The target was a nuclear transport factor 2 family protein from Priestia megaterium. The site was a largely helical surface near its N-terminus, together with neighbouring loops and strands, and the binder was a nanobody.

Target sequence: MNYLPLSIGGFFQFANDNNYKNFMGVFTKDAYVFDEKKKIKGIEAIEKWSENAIFNPNVKFKIKNYTEQGDRITVTVEVDGDFDKTDLPSPLLIDHRFKLRSGKIEELICSETKHITS

Starting nanobody sequence: QVQLVESGGGLVQPGGSLRLSCAASGIINVVLLVGWYRQAPGKQRELVARSQFGVPPIYADSVKGRFTISRDNDKSTVYLQMNSLKPEDTAVYYCNIYYLEVEPQGQANSWGQGTQVTVSS

Predicted complex (target, then binder):
């Protein structure tokens, strides 16, 4: 099947459109985000995280590929925005690994895209 | 619930072109996923084209290179440009939209009633 679950597609669509109201609707109430070695639990914390990590720096995502493994979907995106890029790869690629419950995002883990030449 | 109205169907000769439109009546918060399906007599409804934000459009193998899905962001109108039409493209074409409602707030899915496309010399 060659389309993303609606909540995952919505995550990127609403982020790119600066639609922060509908963006928060893609998460379960008890959702968990792991980003930059920080644990973010629950809707209030995730909203603050999204303001700081996505909306305030005007982050835009470009989907490069996605894979499904078990109950998780990993979306690899190119990330750009109004942040310091001095020590970052160009393009910056971040894996977003999602787990859903009842069609909403229960868990999101962000990590740098791994290279094959370890 | 939003009602969808397809238009642009009709009779066309092989090799011709048609542009189908799908317009929503009612209030839509945001469109999540759009698709065109078709059903010929005695056959199952099949996916023709699908569009999702940030994902390359998907086309049935039988229409790749000939059909293009697009949409008008301002009016929530979805289009299907159909070029190099063949007799086997004869079918009723349906649009399908997954969207968020304003009230009650939530996800919804709507189908149009269909528009006939007939390709015959």
């Amino acid at each position: 099947m060659n389309y993303l679950p609606l909540s995952i597609g919505g995550f990127f669509q609403f982020a790119n459109d600066n639609n922060y109201k509908n963006f928060m609707g893609v998460f379960t109430k008890d959702a968990y985000v792991f980003d930059e070695k920080k644990k973010i639990k629950g809707i209030e914390a995730i909203e603050k995280w999204s303001e700081n990590a996505i909306f305030n720096p005007n982050v835009k995502f470009k989907i490069k590929n996605y894979t499904e493994q078990g109950d998780r979907i990993t979306v690899t995106v190119e990330v750009d925005g109004d942040f310091d890029k001095t020590d970052l790869p160009s393009p910056l690629l971040i894996d977003h690994r999602f787990k859903l419950r009842s069609g909403k995002i229960e868990e999101l883990i962000c990590s740098e895209t791994k290279h094959i030449t370890s | 619930q939003v009602q969808l109205v397809e238009s642009g169907g009709g009779l066309v000769q092989p090799g011709g072109s048609l542009r189908l439109s799908c317009a929503a009546s009612g209030i839509i918060n945001v469109v999540l996923l759009v698709g065109w399906y078709r059903q010929a007599p005695g056959k199952q409804r099949e996916l023709v084209a699908r569009s999702q934000f940030g994902v390359p459009p998907i086309y049935a193998d039988s229409v790749k290179g000939r059909f293009t899905i697009s949409r008008d962001n301002d009016k929530s109108t979805v289009y299907l440009q159909m070029n190099s039409l063949k007799p086997e493209d004869t079918a009723v074409y349906y649009c399908n939209i997954y969207y968020l409602e304003v009230e009650p707030q939530g996800q919804a899915n709507s189908w149009g009633q269909g528009t006939q496309v007939t390709v015959s010399s």

Residues are numbered sequentially along each chain, not by an antibody scheme. At the start, the nanobody's CDR1 loop met target Y3, L6, Q13 and F14. CDR2 lay against target N2 to L4, F12, Q13 and N16, and CDR3 reached target L6, F14 and N22. All structures and outcomes were computed rather than measured, so every effect on binding is a prediction.

## Round 1: positions 53 and 105

With F53->Y and Q105->G, predicted affinity rose. In CDR2, Y53 kept the ring's packing against target F12, Q13 and N16 and added a hydrogen bond to N16. In CDR3, Q105 had made no lasting contact, and G105 only grazed target K104. The new hydroxyl was a plausible cause, although neither edit was tested alone. Both entered the baseline, the best design so far.

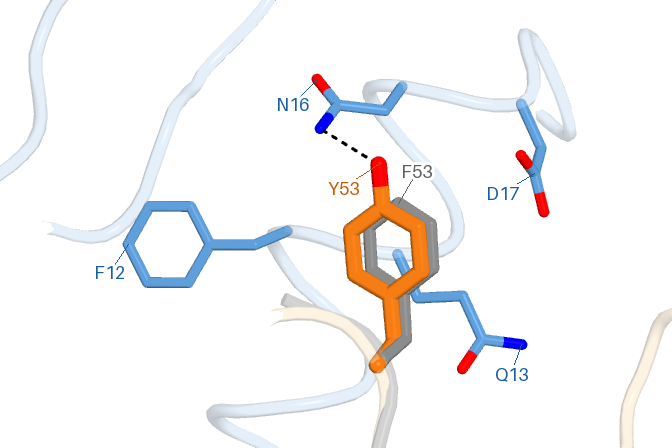
F53->Y beside target F12, Q13, N16 and D17, with the old side chain gray, the new one orange and target residues blue. Dashes in these pictures mark polar contacts in a single prediction; a bond that most other predictions lack is treated as absent in the text.

## Round 2: positions 29 and 106

The pair N29->S and G106->E scored level with the baseline and was not kept. In CDR1, serine traded a backbone hydrogen bond with target N19 for a faint contact with target N22, while binder position 106 stayed off the target. The N19 bond therefore seemed to contribute little.

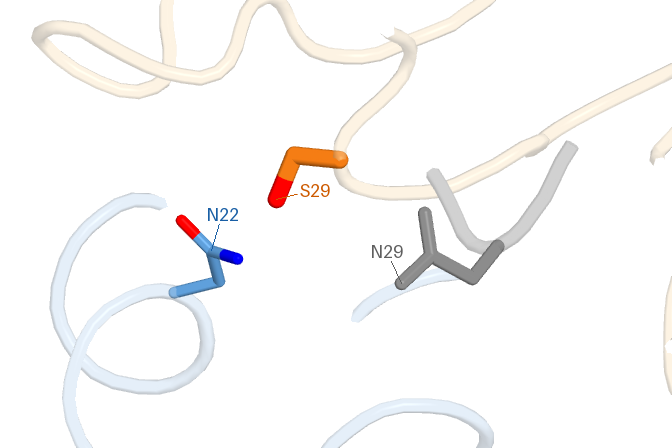
N29->S near target N22, with the old binder laid onto the new pose.

## Round 3: position 54

The single edit G54->Q made the modelled interaction stronger. The CDR2 glycine had hardly reached target I63, whereas glutamine packed against it and hydrogen-bonded to the backbone of target F61 and I63. Its length and amide tip probably suited it to the polar backbone groups of this strand. Q54 joined the baseline.

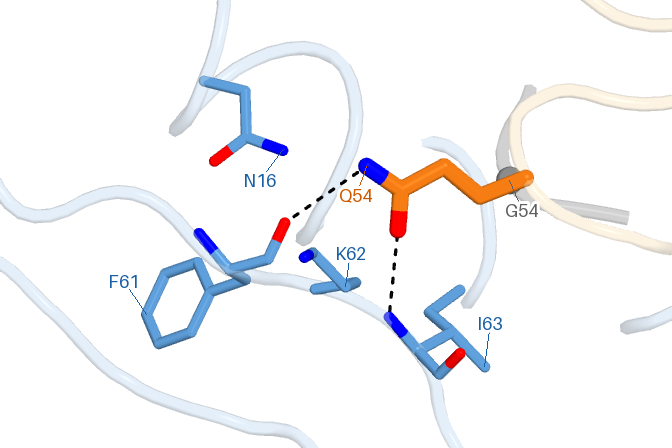
G54->Q with target N16, F61, K62 and I63.

## Round 4: positions 33 and 58

A design carrying L33->F and I58->L ranked worse and was dropped. In CDR1, phenylalanine met target Y3 and L6 as leucine had, gaining no partner for its extra bulk. In CDR2, L58 retained little of isoleucine's packing against target N2. Either change could have been responsible.

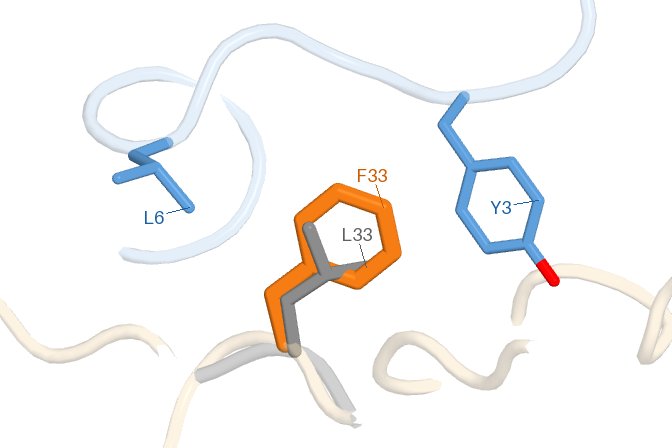
L33->F beside target Y3 and L6.

## Round 5: positions 29 and 50

When N29->S was combined with R50->N, predicted affinity fell. S29 lost weak contacts with target N19 and N22. In CDR2, N50 hydrogen-bonded to the backbone of target N2 but gave up arginine's packing against target Y3, and binder L32 came away from target L6. Since S29 had been tolerated in round 2, the shorter side chain at 50 was the likelier cause.

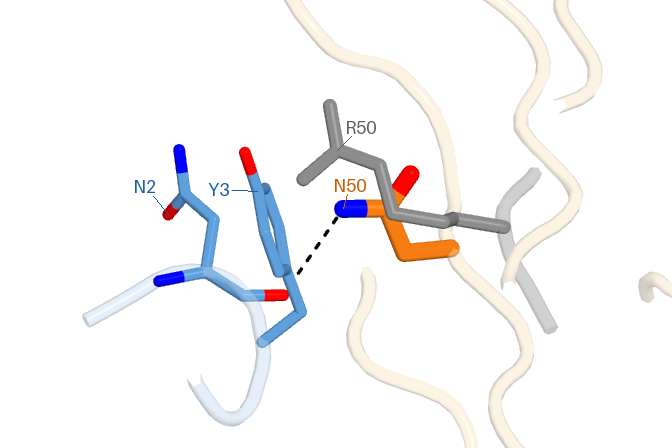
R50->N with target N2 and Y3.

## Round 6: positions 32 and 52

Together, L32->F and Q52->I scored far below the baseline. Binder L32 had rested against target L6 and F14, while Q52 in CDR2 had contacted target Y3 and L4 and hydrogen-bonded to the L4 backbone. An isoleucine side chain cannot form that bond, but the variant could not be placed reliably, so its contacts remained unknown.

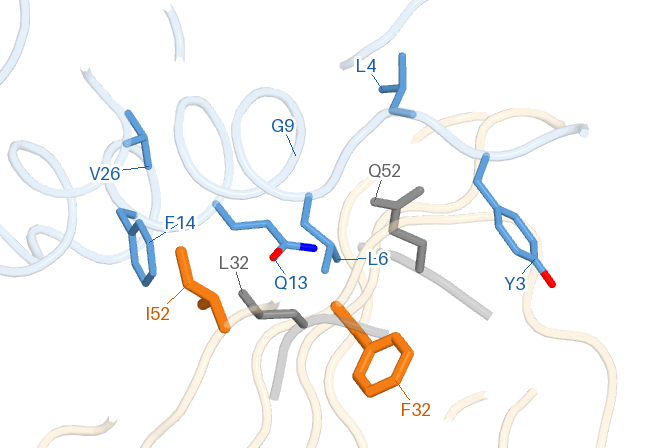
L32->F and Q52->I among target residues including Y3, L4, L6 and F14.

## Round 7: positions 31 and 52

The edits V31->D and Q52->T left the modelled interaction much weaker. The baseline had backbone hydrogen bonds linking binder V31 to target Q13 and binder Q52 to target L4, whereas the variant had no dependable binding arrangement. Threonine, though polar, may have been too short to replace glutamine, and the new charge at 31 may also have hurt.

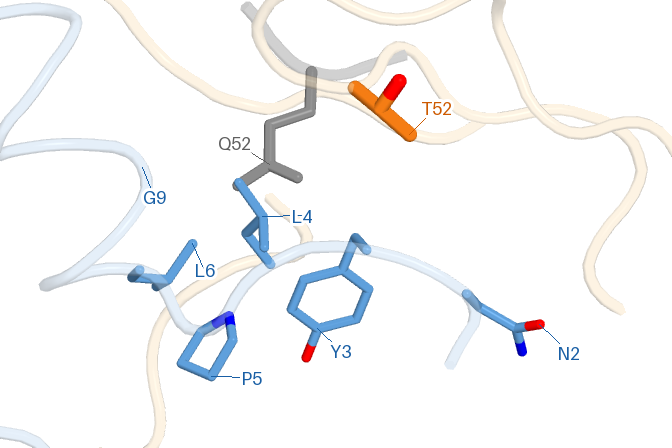
Q52->T near target Y3, L4, P5 and L6, with the variant laid onto the earlier design's pose.

## Round 8: positions 33 and 100

The variant with L33->N and L100->P was inferior by the score. N33 held on to target L6 but lost Y3. In CDR3, P100 packed against target F14 and N22, although the baseline's L100 had no persistent contact. That gain may have been outweighed by a polar group on a hydrophobic patch, or by proline constraining the loop.

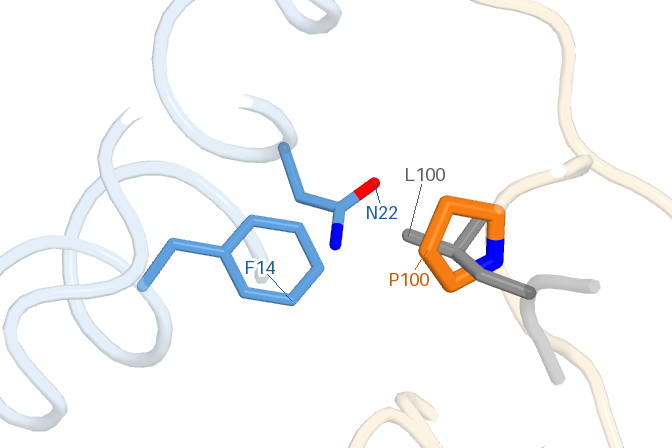
L100->P beside target F14 and N22.

## Round 9: positions 50 and 54

After R50->H and Q54->I, predicted affinity fell sharply. Histidine preserved the contact with target Y3. Isoleucine packed against target F12 and I63 but lacked glutamine's hydrogen bonds to the strand, and neighbouring binder Y53 lost both its packing and its hydrogen bond with target N16. Read alongside round 3, this suggested that hydrophobic contact could not replace the amide at 54, though H50 may have shared the cost.

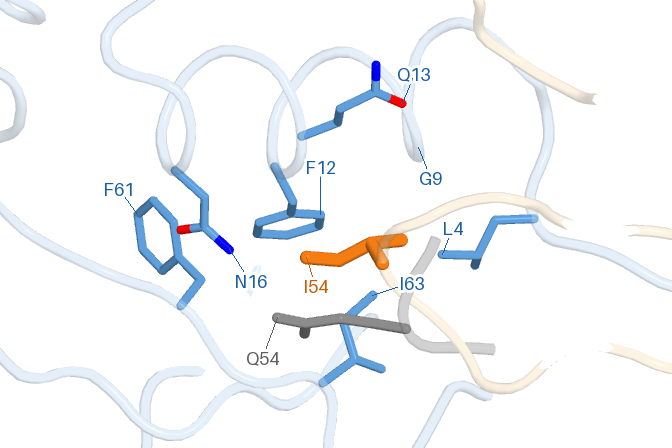
Q54->I among target residues including F12, N16, F61 and I63.

## Round 10: positions 55 and 103

With V55->F and E103->A, the design ranked far worse. In CDR2, phenylalanine kept valine's contacts with target L4 and Y66 and added I63, while CDR3 position 103 had no stable partner before or after. The contacts alone did not explain the drop, although the ring may have crowded the loop.

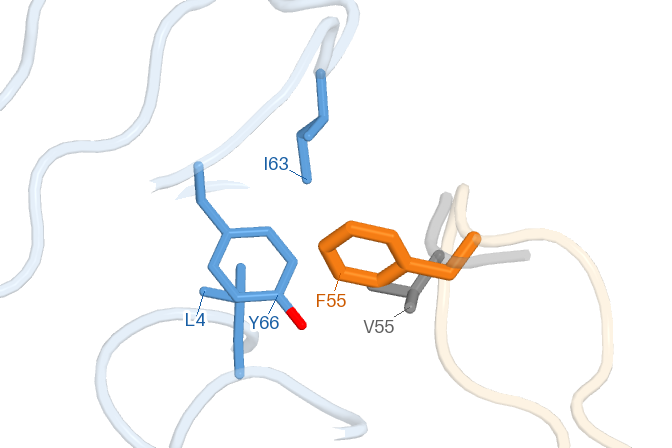
V55->F with target L4, I63 and Y66.

## Round 11: positions 30 and 33

Introducing V30->D and L33->M left predicted affinity about unchanged, and the baseline stood. Like valine, D30 only skimmed target F14 and N22, which perhaps let its charge stay solvated. Methionine, flexible and hydrophobic, reproduced leucine's packing against target Y3 and L6.

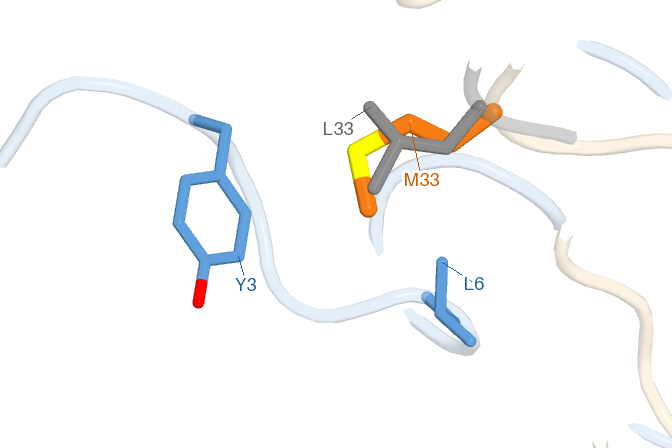
L33->M beside target Y3 and L6.

## Round 12: position 55

On its own, V55->Y scored far below the baseline. The nanobody shifted on the target, and tyrosine lay against target Y3 instead of L4 and Y66. Together with round 10, this implied that an aromatic ring fitted poorly where valine had sat.

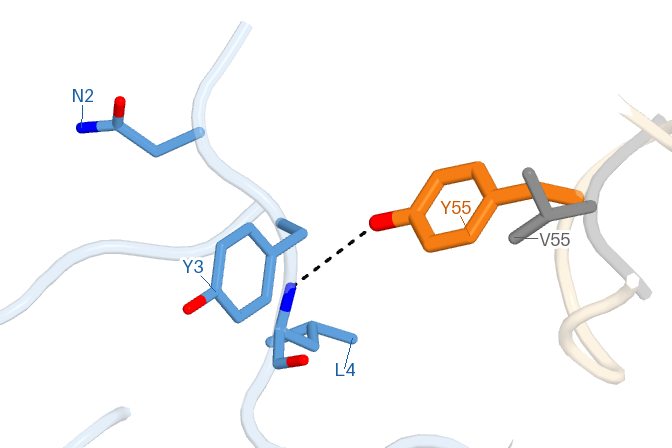
V55->Y near target N2, Y3 and L4, with the old binder laid onto the new pose.

## Round 13: positions 31 and 102

The combination of V31->A and V102->L was superior by the score. A31 kept the backbone hydrogen bond with target Q13. In CDR3, the longer leucine packed against target K21, where valine had found no regular partner. Elsewhere, binder L100 gained target L6 and binder V55 lost target L4. Closer CDR3 packing may have driven the gain, but the edits were not separated, and both passed into the baseline.

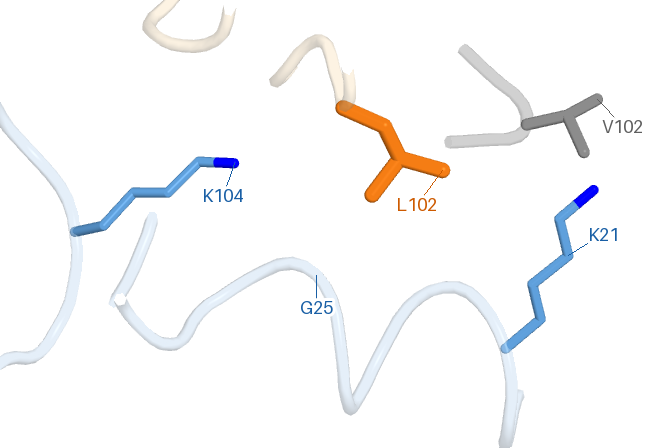
V102->L near target K21, G25 and K104, with the old binder laid onto the new pose.

## Round 14: positions 30 and 52

The modelled interaction became much weaker with V30->F and Q52->V. Binder V30 had packed against target N22 and Q52 had bonded to the target L4 backbone, but no trustworthy arrangement emerged for the variant. Every replacement of Q52 had ended this way, which pointed to the loss of glutamine, although each had come with another edit.

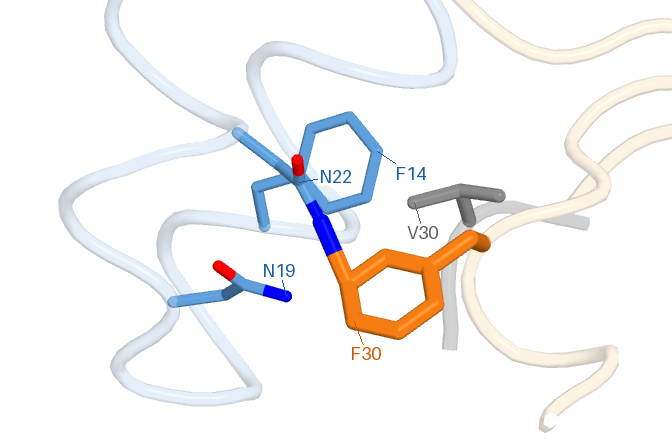
V30->F with target F14, N19 and N22.

## Round 15: position 102

The edit L102->I ranked alongside the baseline and was not adopted. Isoleucine lost the packing against target K21 and only brushed target K104. The K21 contact alone was thus unlikely to explain round 13.

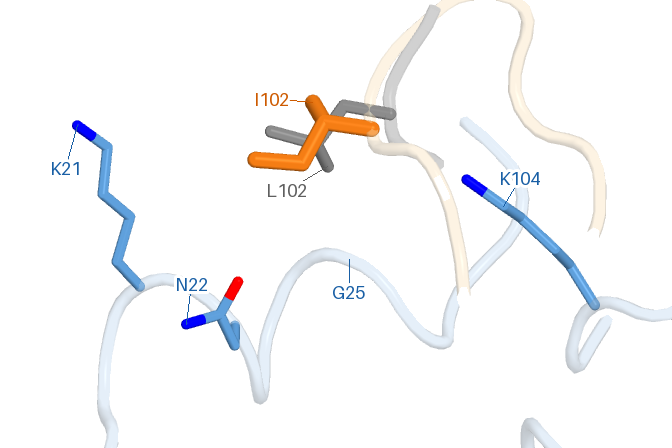
L102->I near target K21, N22, G25 and K104.

## Round 16: position 32

Predicted affinity held roughly steady after L32->G, and leucine was retained. Its packing against target L6, G10 and F14 dwindled to a slight touch of L6, but other CDR1 contacts rearranged. Binder A31 now met target F14, and binder V30 left target N22 and took over the backbone hydrogen bond with Q13. Binder N29 bonded differently to target N19. These adjustments may have offset the missing side chain.

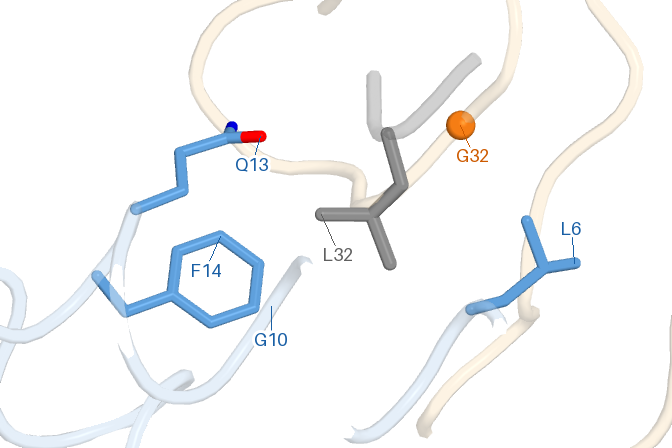
L32->G with target L6, G10, Q13 and F14.

## Round 17: position 53

The Y53->L variant was far inferior by the score. Leucine kept only target Q13, losing F12 and both the packing and the hydrogen bond at N16. Backbone hydrogen bonds from binder N29 to target N19 and from binder E101 to target K104 also disappeared. Both phenylalanine and tyrosine had spanned this helix surface, so it appeared to favor a broad ring.

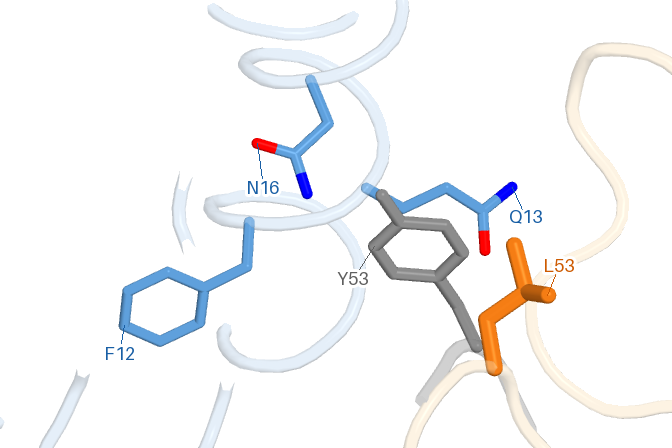
Y53->L beside target F12, Q13 and N16.

## The resulting design

The best design was the baseline set in round 13, carrying V31->A, F53->Y, G54->Q, V102->L and Q105->G. It ranked far better than the starting nanobody, and its interface was predicted with confidence.

Final nanobody sequence: QVQLVESGGGLVQPGGSLRLSCAASGIINVALLVGWYRQAPGKQRELVARSQYQVPPIYADSVKGRFTISRDNDKSTVYLQMNSLKPEDTAVYYCNIYYLELEPGGQANSWGQGTQVTVSS

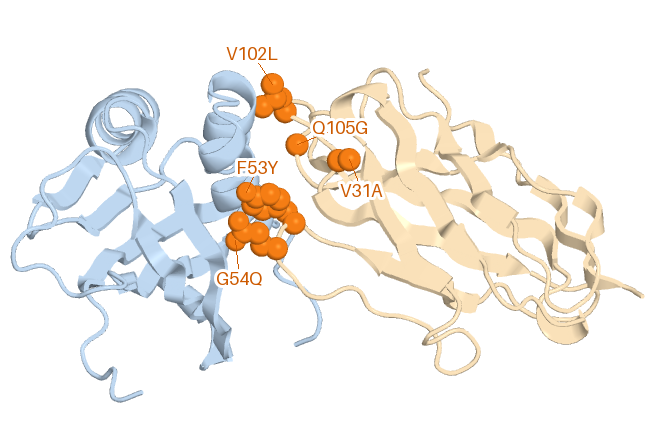
The whole final complex, with the target pale blue, the binder pale orange and side chains that differ from the start as orange spheres.

The predictions favored an interface anchored by CDR2. They preferred glutamine at 52 to bond with the target L4 backbone, tyrosine at 53 to cover target F12, Q13 and N16, and glutamine at 54 to reach the backbone of target F61 and I63. A compact valine suited position 55, beside target Y66. With less certainty, they favored leucine or methionine at 33 against target Y3 and L6, and arginine at 50 against Y3. Alanine at 31 with leucine or isoleucine at 102 also fared well, while binder positions 29, 30 and 32 tolerated some substitution.

The changes to avoid, by these predictions, were replacing either glutamine, removing the ring at 53 and placing a ring at 55. Added packing was not enough to improve a design, especially when hydrogen bonds to the target backbone were lost.